# Nanobody design against a phosphopantetheine-binding protein

The target is a phosphopantetheine-binding protein from *Actinomyces israelii*, possibly a single domain of it.

Target sequence: MKEAEVSELRAHAQKRFDLVGRVTEMLIDGLDLPDDPARVDPDQPLFGRGLELDSLDTLEIVSLIDEEYSVTLEDTPAAFGSINKIVDQLCDRRS

Starting nanobody, 112 residues: EVQLVESGGGLVQAGGSLRLSCVASGIFAGPVVMAWYRQPPGNERDWVATIRVRTTDYADSVKGRFTVSRDNAKNTLYLQMNSLEPEDTATYYCWDKFSNIWGQGTLVTVSS

Here is the predicted structure of the unmutated complex.
């Protein structure tokens, strides 16, 4: 693998890592959740037993994402399954 | 790599005002929780203010005189300092909670 290709792969991974961490921090802080952002698994469910969010929290999540990233998320269960699902949409919309 | 660069420090007379800036780079999502700290000459670093998603908190010693704000489009954190006192003399640092990175600081000197 060429050095330039390895560098690009590392840059993509670092960008994703940053985005996952900051979206997690934003949701925990913005929704006033008791969880430690550093201990949240980005694949863990947002609703039910995961972060214990309910379907009404969806509107607040959409508002937070729009305020911070200027992206309008789809209001669907698939879009809000986990932190990683939200970040997938951000990467698709901001690319 | 996250980098924070403070600016806007200088010499000001008591009762005056200054506005500090902290420009963040290497952040691919906007900064979420950031803070200002200060280190008076010969003393330990003291907390000044924290800006969060929905709230801002201030140390008792600066409430009513200092205001934190943020411009997410520019990845810049501001500290508006009014009614400055000689006791506010310090090197001011900004801090990004997620990365745990500090800036190199900007010196504020308040003369009587």
């Amino acid at each position: 693998m060429k050095e330039a290709e390895v560098s690009e792969l590392r840059a993509h991974a670092q960008k994703r890592f940053d985005l996952v961490g900051r979206v997690t921090e934003m949701l925990i802080d913005g929704l006033d959740l008791p969880d430690d952002p550093a201990r949240v698994d980005p694949d863990q469910p947002l609703f039910g037993r995961g972060l214990e969010l309910d379907s009404l929290d969806t509107l607040e999540i959409v508002s937070l994402i729009d305020e911070e990233y200027s992206v309008t998320l789809e209001d669907t269960p698939a879009a809000f399954g986990s932190i990683n699902k939200i970040v997938d949409q951000l990467c698709d919309r901001r690319s | 790599e996250v980098q924070l660069v403070e600016s806007g420090g200088g010499l000001v007379q008591a009762g005056g005002s200054l506005r500090l800036s902290c420009v963040a780079s290497g952040i691919f999502a906007g900064p979420v929780v950031m803070a200002w700290y200060r280190q008076p000459p010969g003393n330990e670093r003291d907390w000044v203010a924290t800006i969060r998603v929905r709230t801002t908190d201030y140390a008792d010693s600066v409430k009513g005189r200092f205001t934190v704000s943020r411009d997410n489009a520019k990845n810049t954190l501001y500290l508006q300092m009014n009614s400055l006192e000689p006791e506010d003399t310090a090197t001011y640092y900004c801090w990004d909670k997620f990365s745990n990175i500090w800036g190199q600081g900007t010196l504020v000197t308040v003369s009587s």

The site is a helical surface where the target's charged Asp18, Arg22, Glu25 and Asp29 lie alongside Leu19, Met26 and Tyr69. Numbering is sequential along each chain and follows no antibody scheme. All structures and binding effects here come from prediction, not measurement. Each step alters the reference, the best design so far, which begins as the starting nanobody.

## Step 1: Pro31Ala and Phe98Met

With Pro31Ala and Phe98Met, predicted binding comes out far weaker than for the reference. Pro31 in CDR1 only grazes target Arg22 and Glu68, while Phe98 in CDR3 rests on target Gly21 and Arg22. The variant has no reliable pose; losing proline's rigidity or the flat ring could be responsible.

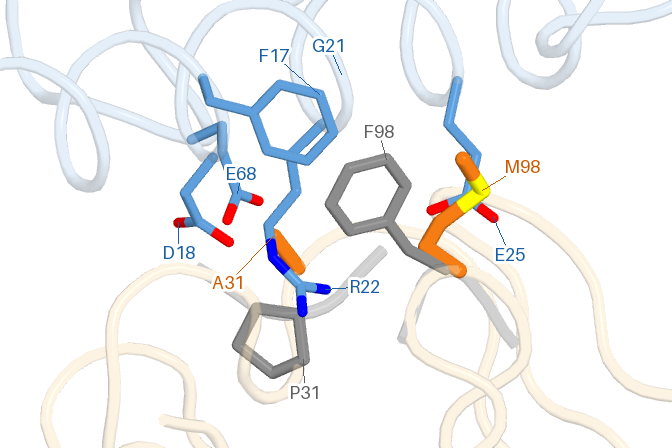
Phe98Met and Pro31Ala overlaid on the reference pose, with old side chains gray, new ones orange and target residues, including Gly21, Arg22 and Glu68, blue. Only one of the repeated predictions is pictured each time, with dashes for its possible hydrogen bonds; the discussion ignores those that don't recur across predictions.

## Step 2: Arg52Glu, Val53Ile and Phe98Tyr

Modelled binding by this variant trails the reference badly. In CDR2, Arg52 forms a salt bridge with target Asp29, and Val53 sits against target Met26, Asp29 and Gly30. No dependable pose emerges. Glu52 would put like charges together, a plausible cause, though the bulkier Ile53 and Tyr98's hydroxyl may contribute.

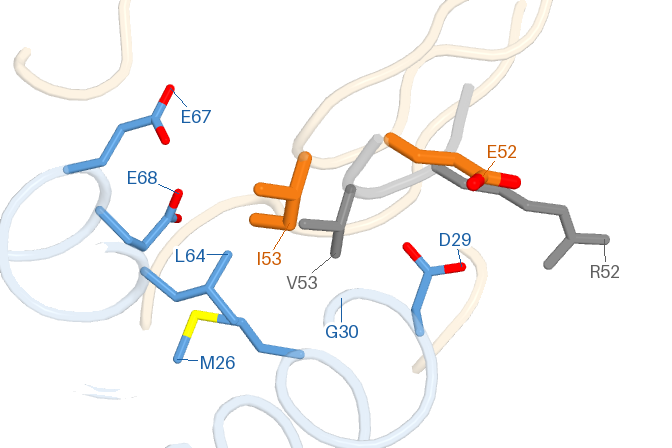
Val53Ile and Arg52Glu near target Met26, Asp29 and Gly30.

## Step 3: Phe28Ala, Val32Thr and Phe98Asp

This variant's predicted binding is judged much worse. In CDR1, Phe28 lies against target Lys15 and Asp18, and Val32 against target Arg22, Glu25 and Met26. Placement becomes uncertain, perhaps because Thr32 and Asp98 bring polar groups into spots suited to nonpolar packing.

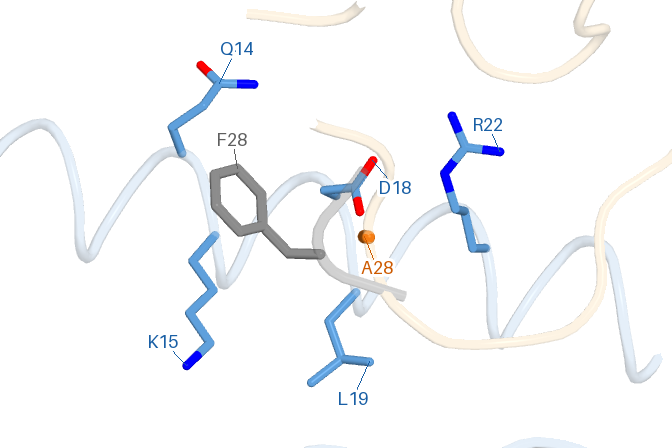
Phe28Ala overlaid on the reference pose beside target Lys15 and Asp18.

## Step 4: Arg52Ile, Arg54Gly and Phe98Asp

Together, these substitutions strongly disfavor predicted binding. They remove the arginines that pair with target Asp29 and Glu60, respectively, along with the ring over target Gly21. The complex is left unresolved, and the cost cannot be divided between charge pairing and packing.

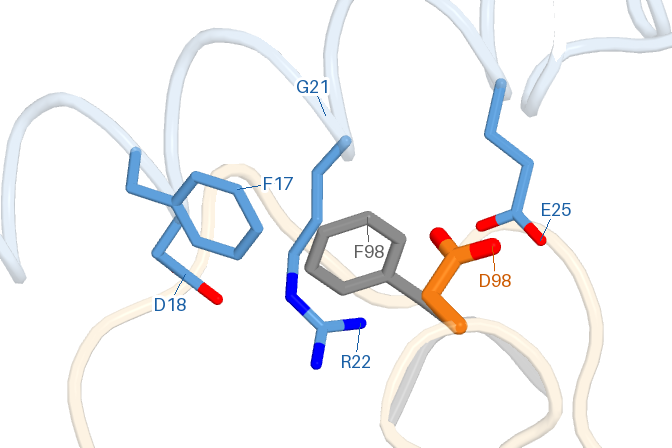
Phe98Asp overlaid on the reference pose near target Gly21 and Arg22.

## Step 5: Phe28Tyr and Phe98Trp

The binder with Phe28Tyr and Phe98Trp is a stronger predicted hit and becomes the reference. Tyr28 keeps phenylalanine's contacts and also reaches target Gln14. Trp98 still covers target Gly21 and Arg22 but extends to Glu25, Pro37 and Ala38. Glycine leaves a helix surface open to a broad ring, so wider coverage plausibly helps, although neither substitution is tested alone.

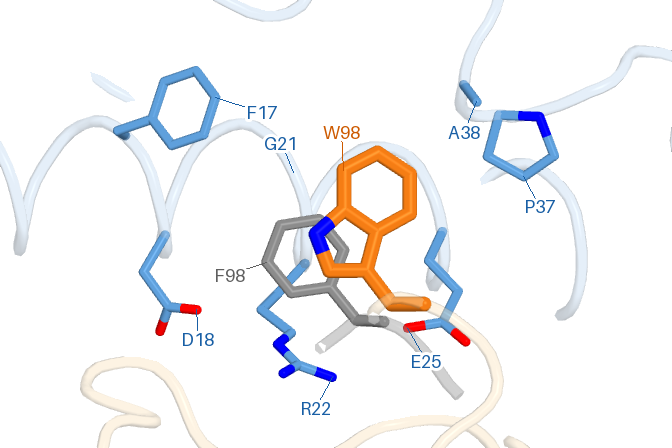
Phe98Trp among target Gly21, Arg22, Glu25, Pro37 and Ala38.

## Step 6: Ile27Arg, Val32Tyr and Lys97Glu

For this combination, computed binding is far lower. The reference's Ile27 leans on target Arg22, and its Lys97 brushes target Glu25. No trustworthy pose results. Both replacements could face their own charge, while Tyr32 may overfill valine's space.

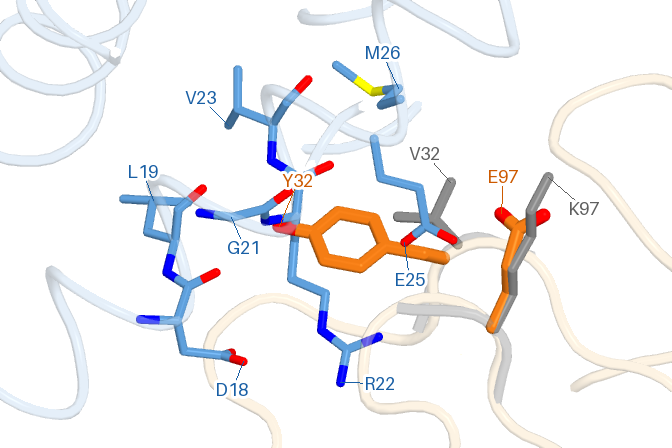
Val32Tyr and Lys97Glu overlaid on the reference pose near target Arg22, Glu25 and Met26.

## Step 7: Ile27Leu and Ala29Gly

With Ile27Leu and Ala29Gly, binding is predicted to be weaker. Leu27 still meets target Arg22. Gly29 gives up alanine's packing against target Asp18, Leu19 and Arg22, and its backbone hydrogen bond moves from target Asp18 to Tyr69. The binder's Tyr28 also loses its backbone bond to Asp18, suggesting a loop less well anchored there.

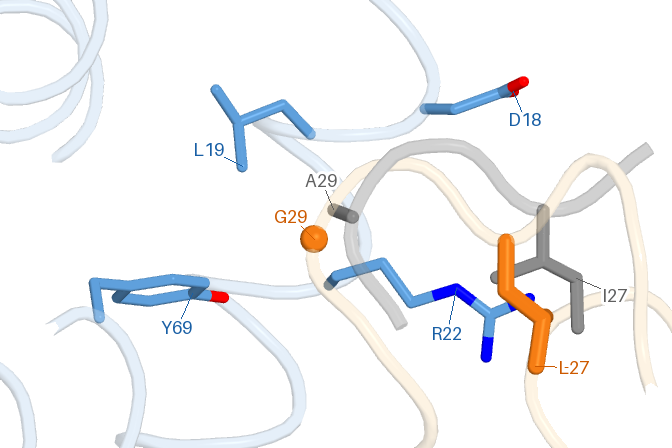
Ala29Gly and Ile27Leu near target Asp18, Leu19, Arg22 and Tyr69.

## Step 8: Tyr28Gly, Ala29Gly and Gly30His

Predicted binding by this variant surpasses the reference, which it replaces. Gly28 sheds tyrosine's packing but keeps the backbone bond to target Asp18, while Gly29 makes only glancing contact. The binder's Gly30 hardly meets the target, whereas His30 hydrogen-bonds to the backbone of target Glu68, packs against target Tyr69 and bonds to it through its own backbone. Trp98 gains a hydrogen bond to target Asp18.

Ala29Gly also appears in step 7, so its value seems to depend on its neighbors. Here the glycines may let the loop seat His30.

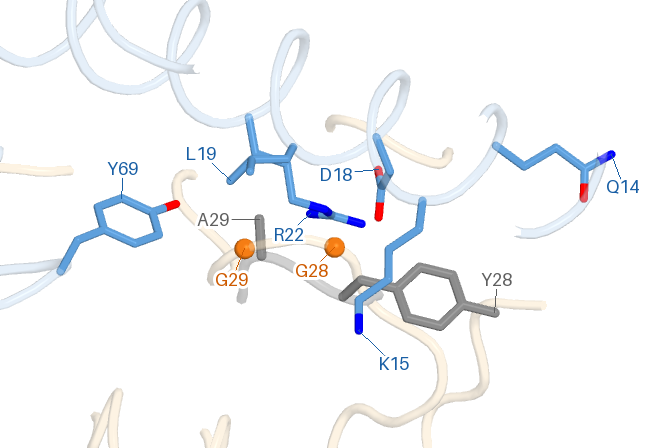
Ala29Gly and Tyr28Gly near target Lys15, Asp18, Leu19 and Arg22.

## Step 9: His30Val, Trp98Gln and Ser99Tyr

Binding by this variant is judged far worse in prediction. Valine cannot make His30's side-chain bond to target Glu68, and glutamine lacks Trp98's broad face. Tyr99 adds bulk where serine only skims target Arg22. With no credible pose, the loss of the rings at 30 and 98 is a likely but unproven explanation.

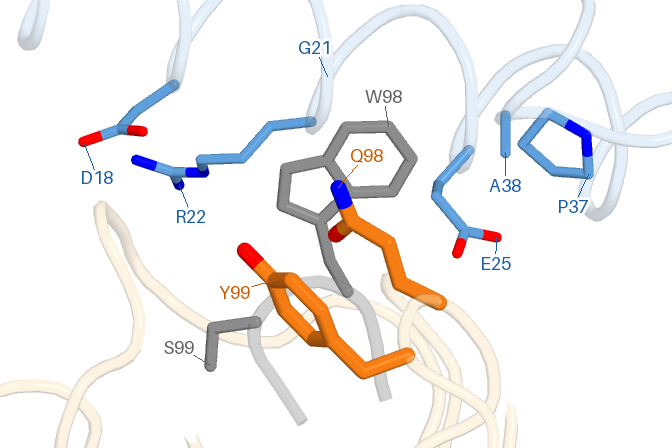
Trp98Gln and Ser99Tyr near target Gly21, Arg22, Glu25 and Pro37.

## Step 10: Ile27Leu, Arg52His and Asn100Asp

These substitutions favor predicted binding, and all carry forward into the new reference. Position 27 trades packing on target Arg22 for a backbone bond to target Lys15. His52 stays against target Asp29, with a hydrogen bond replacing the salt bridge. Position 100 makes no lasting contact before or after.

Elsewhere, the binder's Gly29 gains a backbone bond to target Asp18 as Trp98 loses its bond there, and Val33 gains packing on target Asp29. The benefit may come from CDR1 settling against the helix and the shorter His52 allowing a closer approach.

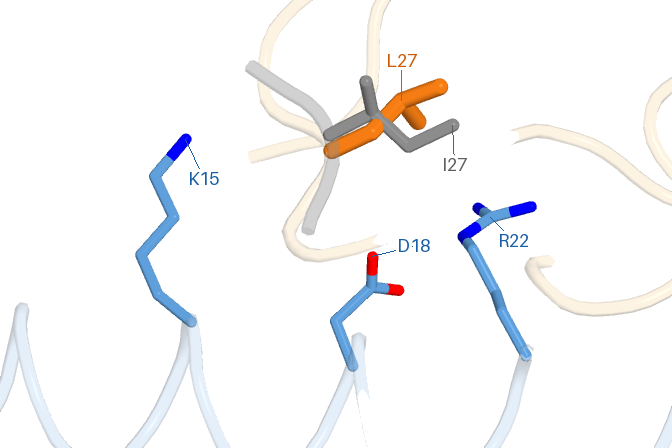
Ile27Leu beside target Lys15, Asp18 and Arg22.

## Step 11: Gly29Thr, Arg54Leu and Ser99Asp

The binder with these substitutions is a much weaker predicted hit. Leu54 cannot keep the salt bridge to target Glu60, and branched Thr29 may disturb the backbone bonded to target Asp18. Asp99 adds charge at a marginal contact with target Arg22. The pose is too uncertain to separate these effects.

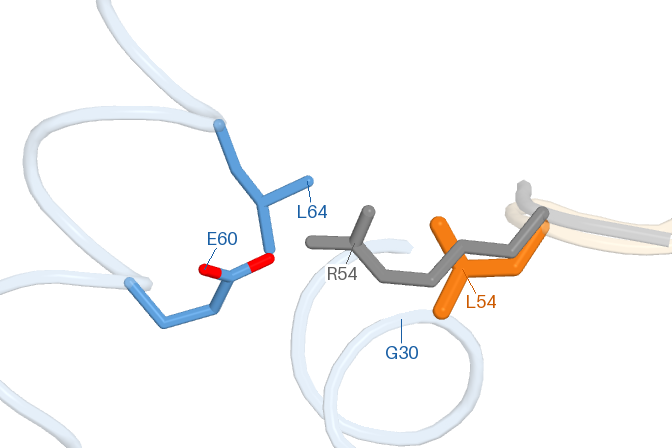
Arg54Leu overlaid on the reference pose near target Glu60 and Leu64.

## Step 12: Val53Thr and Asp96Leu

For Val53Thr with Asp96Leu, expected binding is sharply lower, and no convincing pose forms. Leu96 removes CDR3's salt bridge to target Arg22. Thr53 keeps valine's shape but brings a hydroxyl to the contact with target Met26 and Gly30. Either could explain the drop.

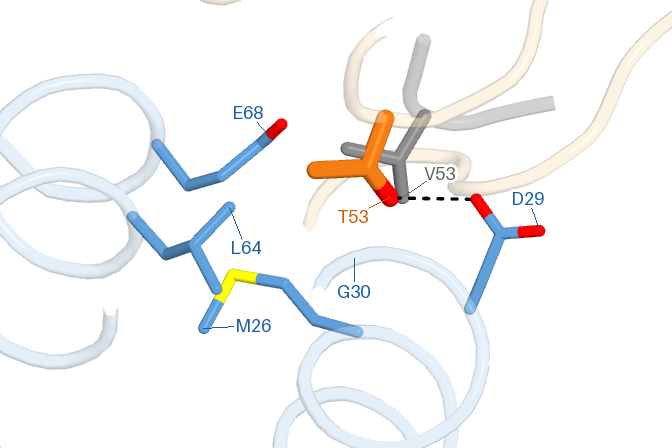
Val53Thr near target Met26, Asp29 and Gly30.

## Step 13: Gly28Lys, Val32Arg and Val53Ser

With this set, modelled binding comes out far weaker. Both valines flanking target Met26 become polar, and Arg32 could also clash with target Arg22. Lys28 adds a long side chain where the backbone bonds to target Asp18. These remain inferences, since the variant cannot be placed reliably.

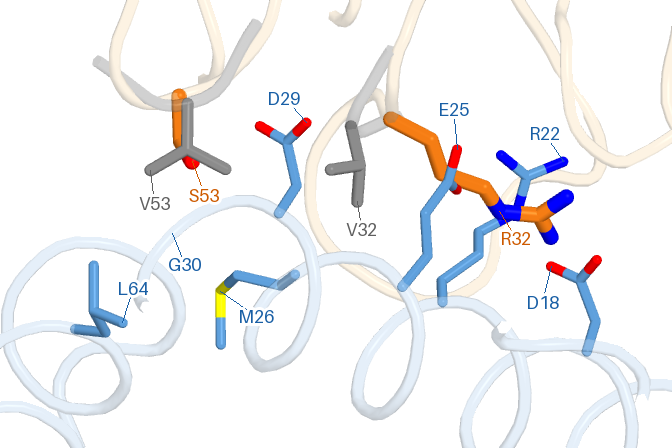
Val32Arg and Val53Ser overlaid on the reference pose near target Arg22, Met26 and Asp29.

## Step 14: Gly29Ser, His52Arg and Val53Ile

Computed binding by this variant falls well behind the reference. Ser29 exchanges the backbone bond to target Asp18 for packing on target Arg22 and Tyr69 and a hydrogen bond to the latter. Arg52 restores the salt bridge to target Asp29. Ile53 keeps its backbone bond there and its contact with target Met26, but shifts its other packing from Asp29 and Gly30 to Leu64.

The binder also loses backbone bonds from Leu27 to target Lys15 and from His30 to target Tyr69, plus Val33's packing on target Asp29. The regained salt bridge apparently cannot offset a poorer CDR1 fit.

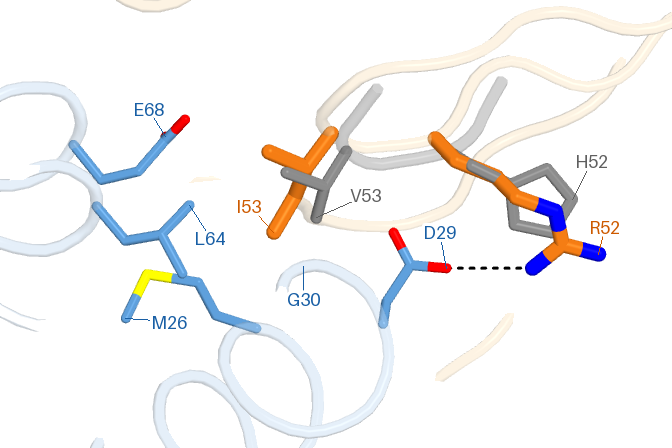
Val53Ile and His52Arg near target Met26, Asp29, Gly30 and Leu64.

## Step 15: Gly28His, Val32Trp and Lys97Asn

Predicted binding is judged much worse for this variant, whose pose is unsettled. Trp32 may be too large for the space beside target Arg22, Glu25 and Met26. His28 could alter the backbone at target Asp18, and Asn97 removes a positive charge near target Glu25.

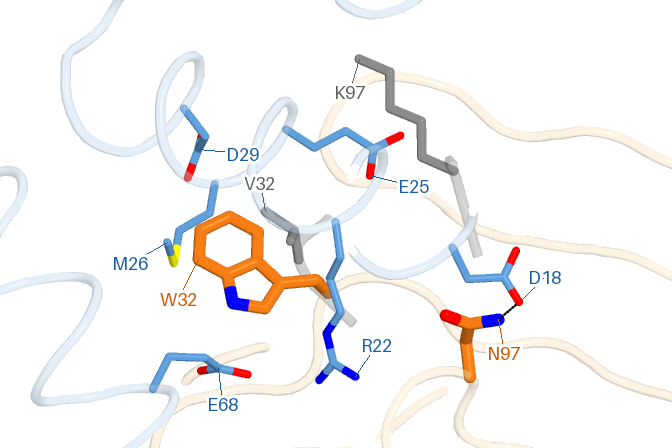
Val32Trp and Lys97Asn overlaid on the reference pose near target Arg22, Glu25 and Met26.

## Step 16: Leu27Phe, Val32Ile and Trp98Phe

This combination heavily disfavors modelled binding. Phe27 packs against target Arg22 but lacks the backbone bond to target Lys15. Ile32 keeps valine's contacts and adds target Glu68, while the binder's His30 loses its backbone bond to target Tyr69. Phe98 retreats from target Glu25, Pro37 and Ala38. Reduced coverage and a shifted CDR1 probably share the cost.

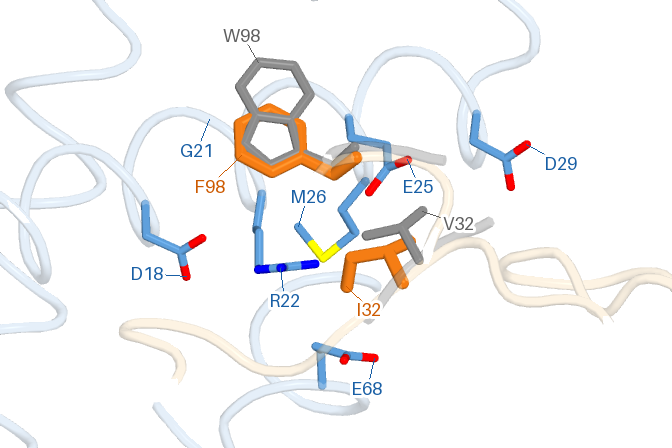
Trp98Phe and Val32Ile near target Gly21, Arg22, Glu25, Met26 and Glu68.

## The resulting design

The best design is that of step 10, with a confidently modelled interface and far better predicted binding than the start. It carries Ile27Leu, Phe28Gly, Ala29Gly, Gly30His, Arg52His, Phe98Trp and Asn100Asp.

Final sequence: EVQLVESGGGLVQAGGSLRLSCVASGLGGHPVVMAWYRQPPGNERDWVATIHVRTTDYADSVKGRFTVSRDNAKNTLYLQMNSLEPEDTATYYCWDKWSDIWGQGTLVTVSS

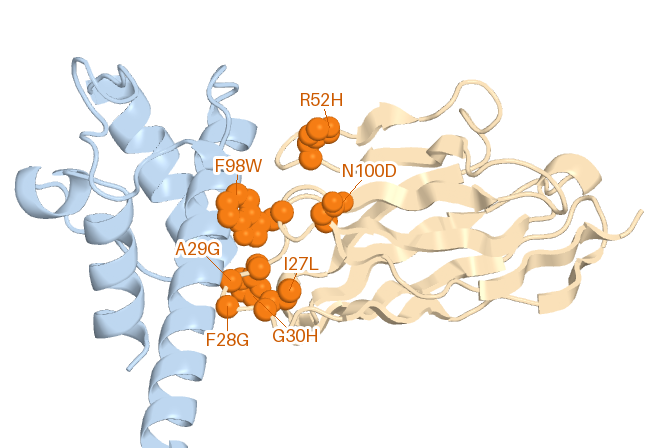
The whole final complex, with the target pale blue, the binder pale orange and side chains that differ from the start as orange spheres.

## What this target wants

The predictions favor a CDR1 that grips through its backbone: Leu27 to target Lys15, glycines at 28 and 29 to target Asp18, and His30 to target Tyr69, with its ring packed nearby. They favor compact, nonpolar valines at binder positions 32 and 53 around target Met26, and a broad tryptophan at 98 spanning target Gly21 to Ala38.

Around that packing, the preferred binder pairs Asp96 with target Arg22 and Arg54 with target Glu60. Hydrogen bonds join its His52 to target Asp29 and its framework Asn72 to target Glu68.

Because substitutions always come in groups, the cautions are provisional. The predictions argue against larger or polar residues at 32 and 53, smaller ones at 98, like charges facing each other, removing the salt bridges at 54 and 96, and changes that pull the CDR1 backbone off the target.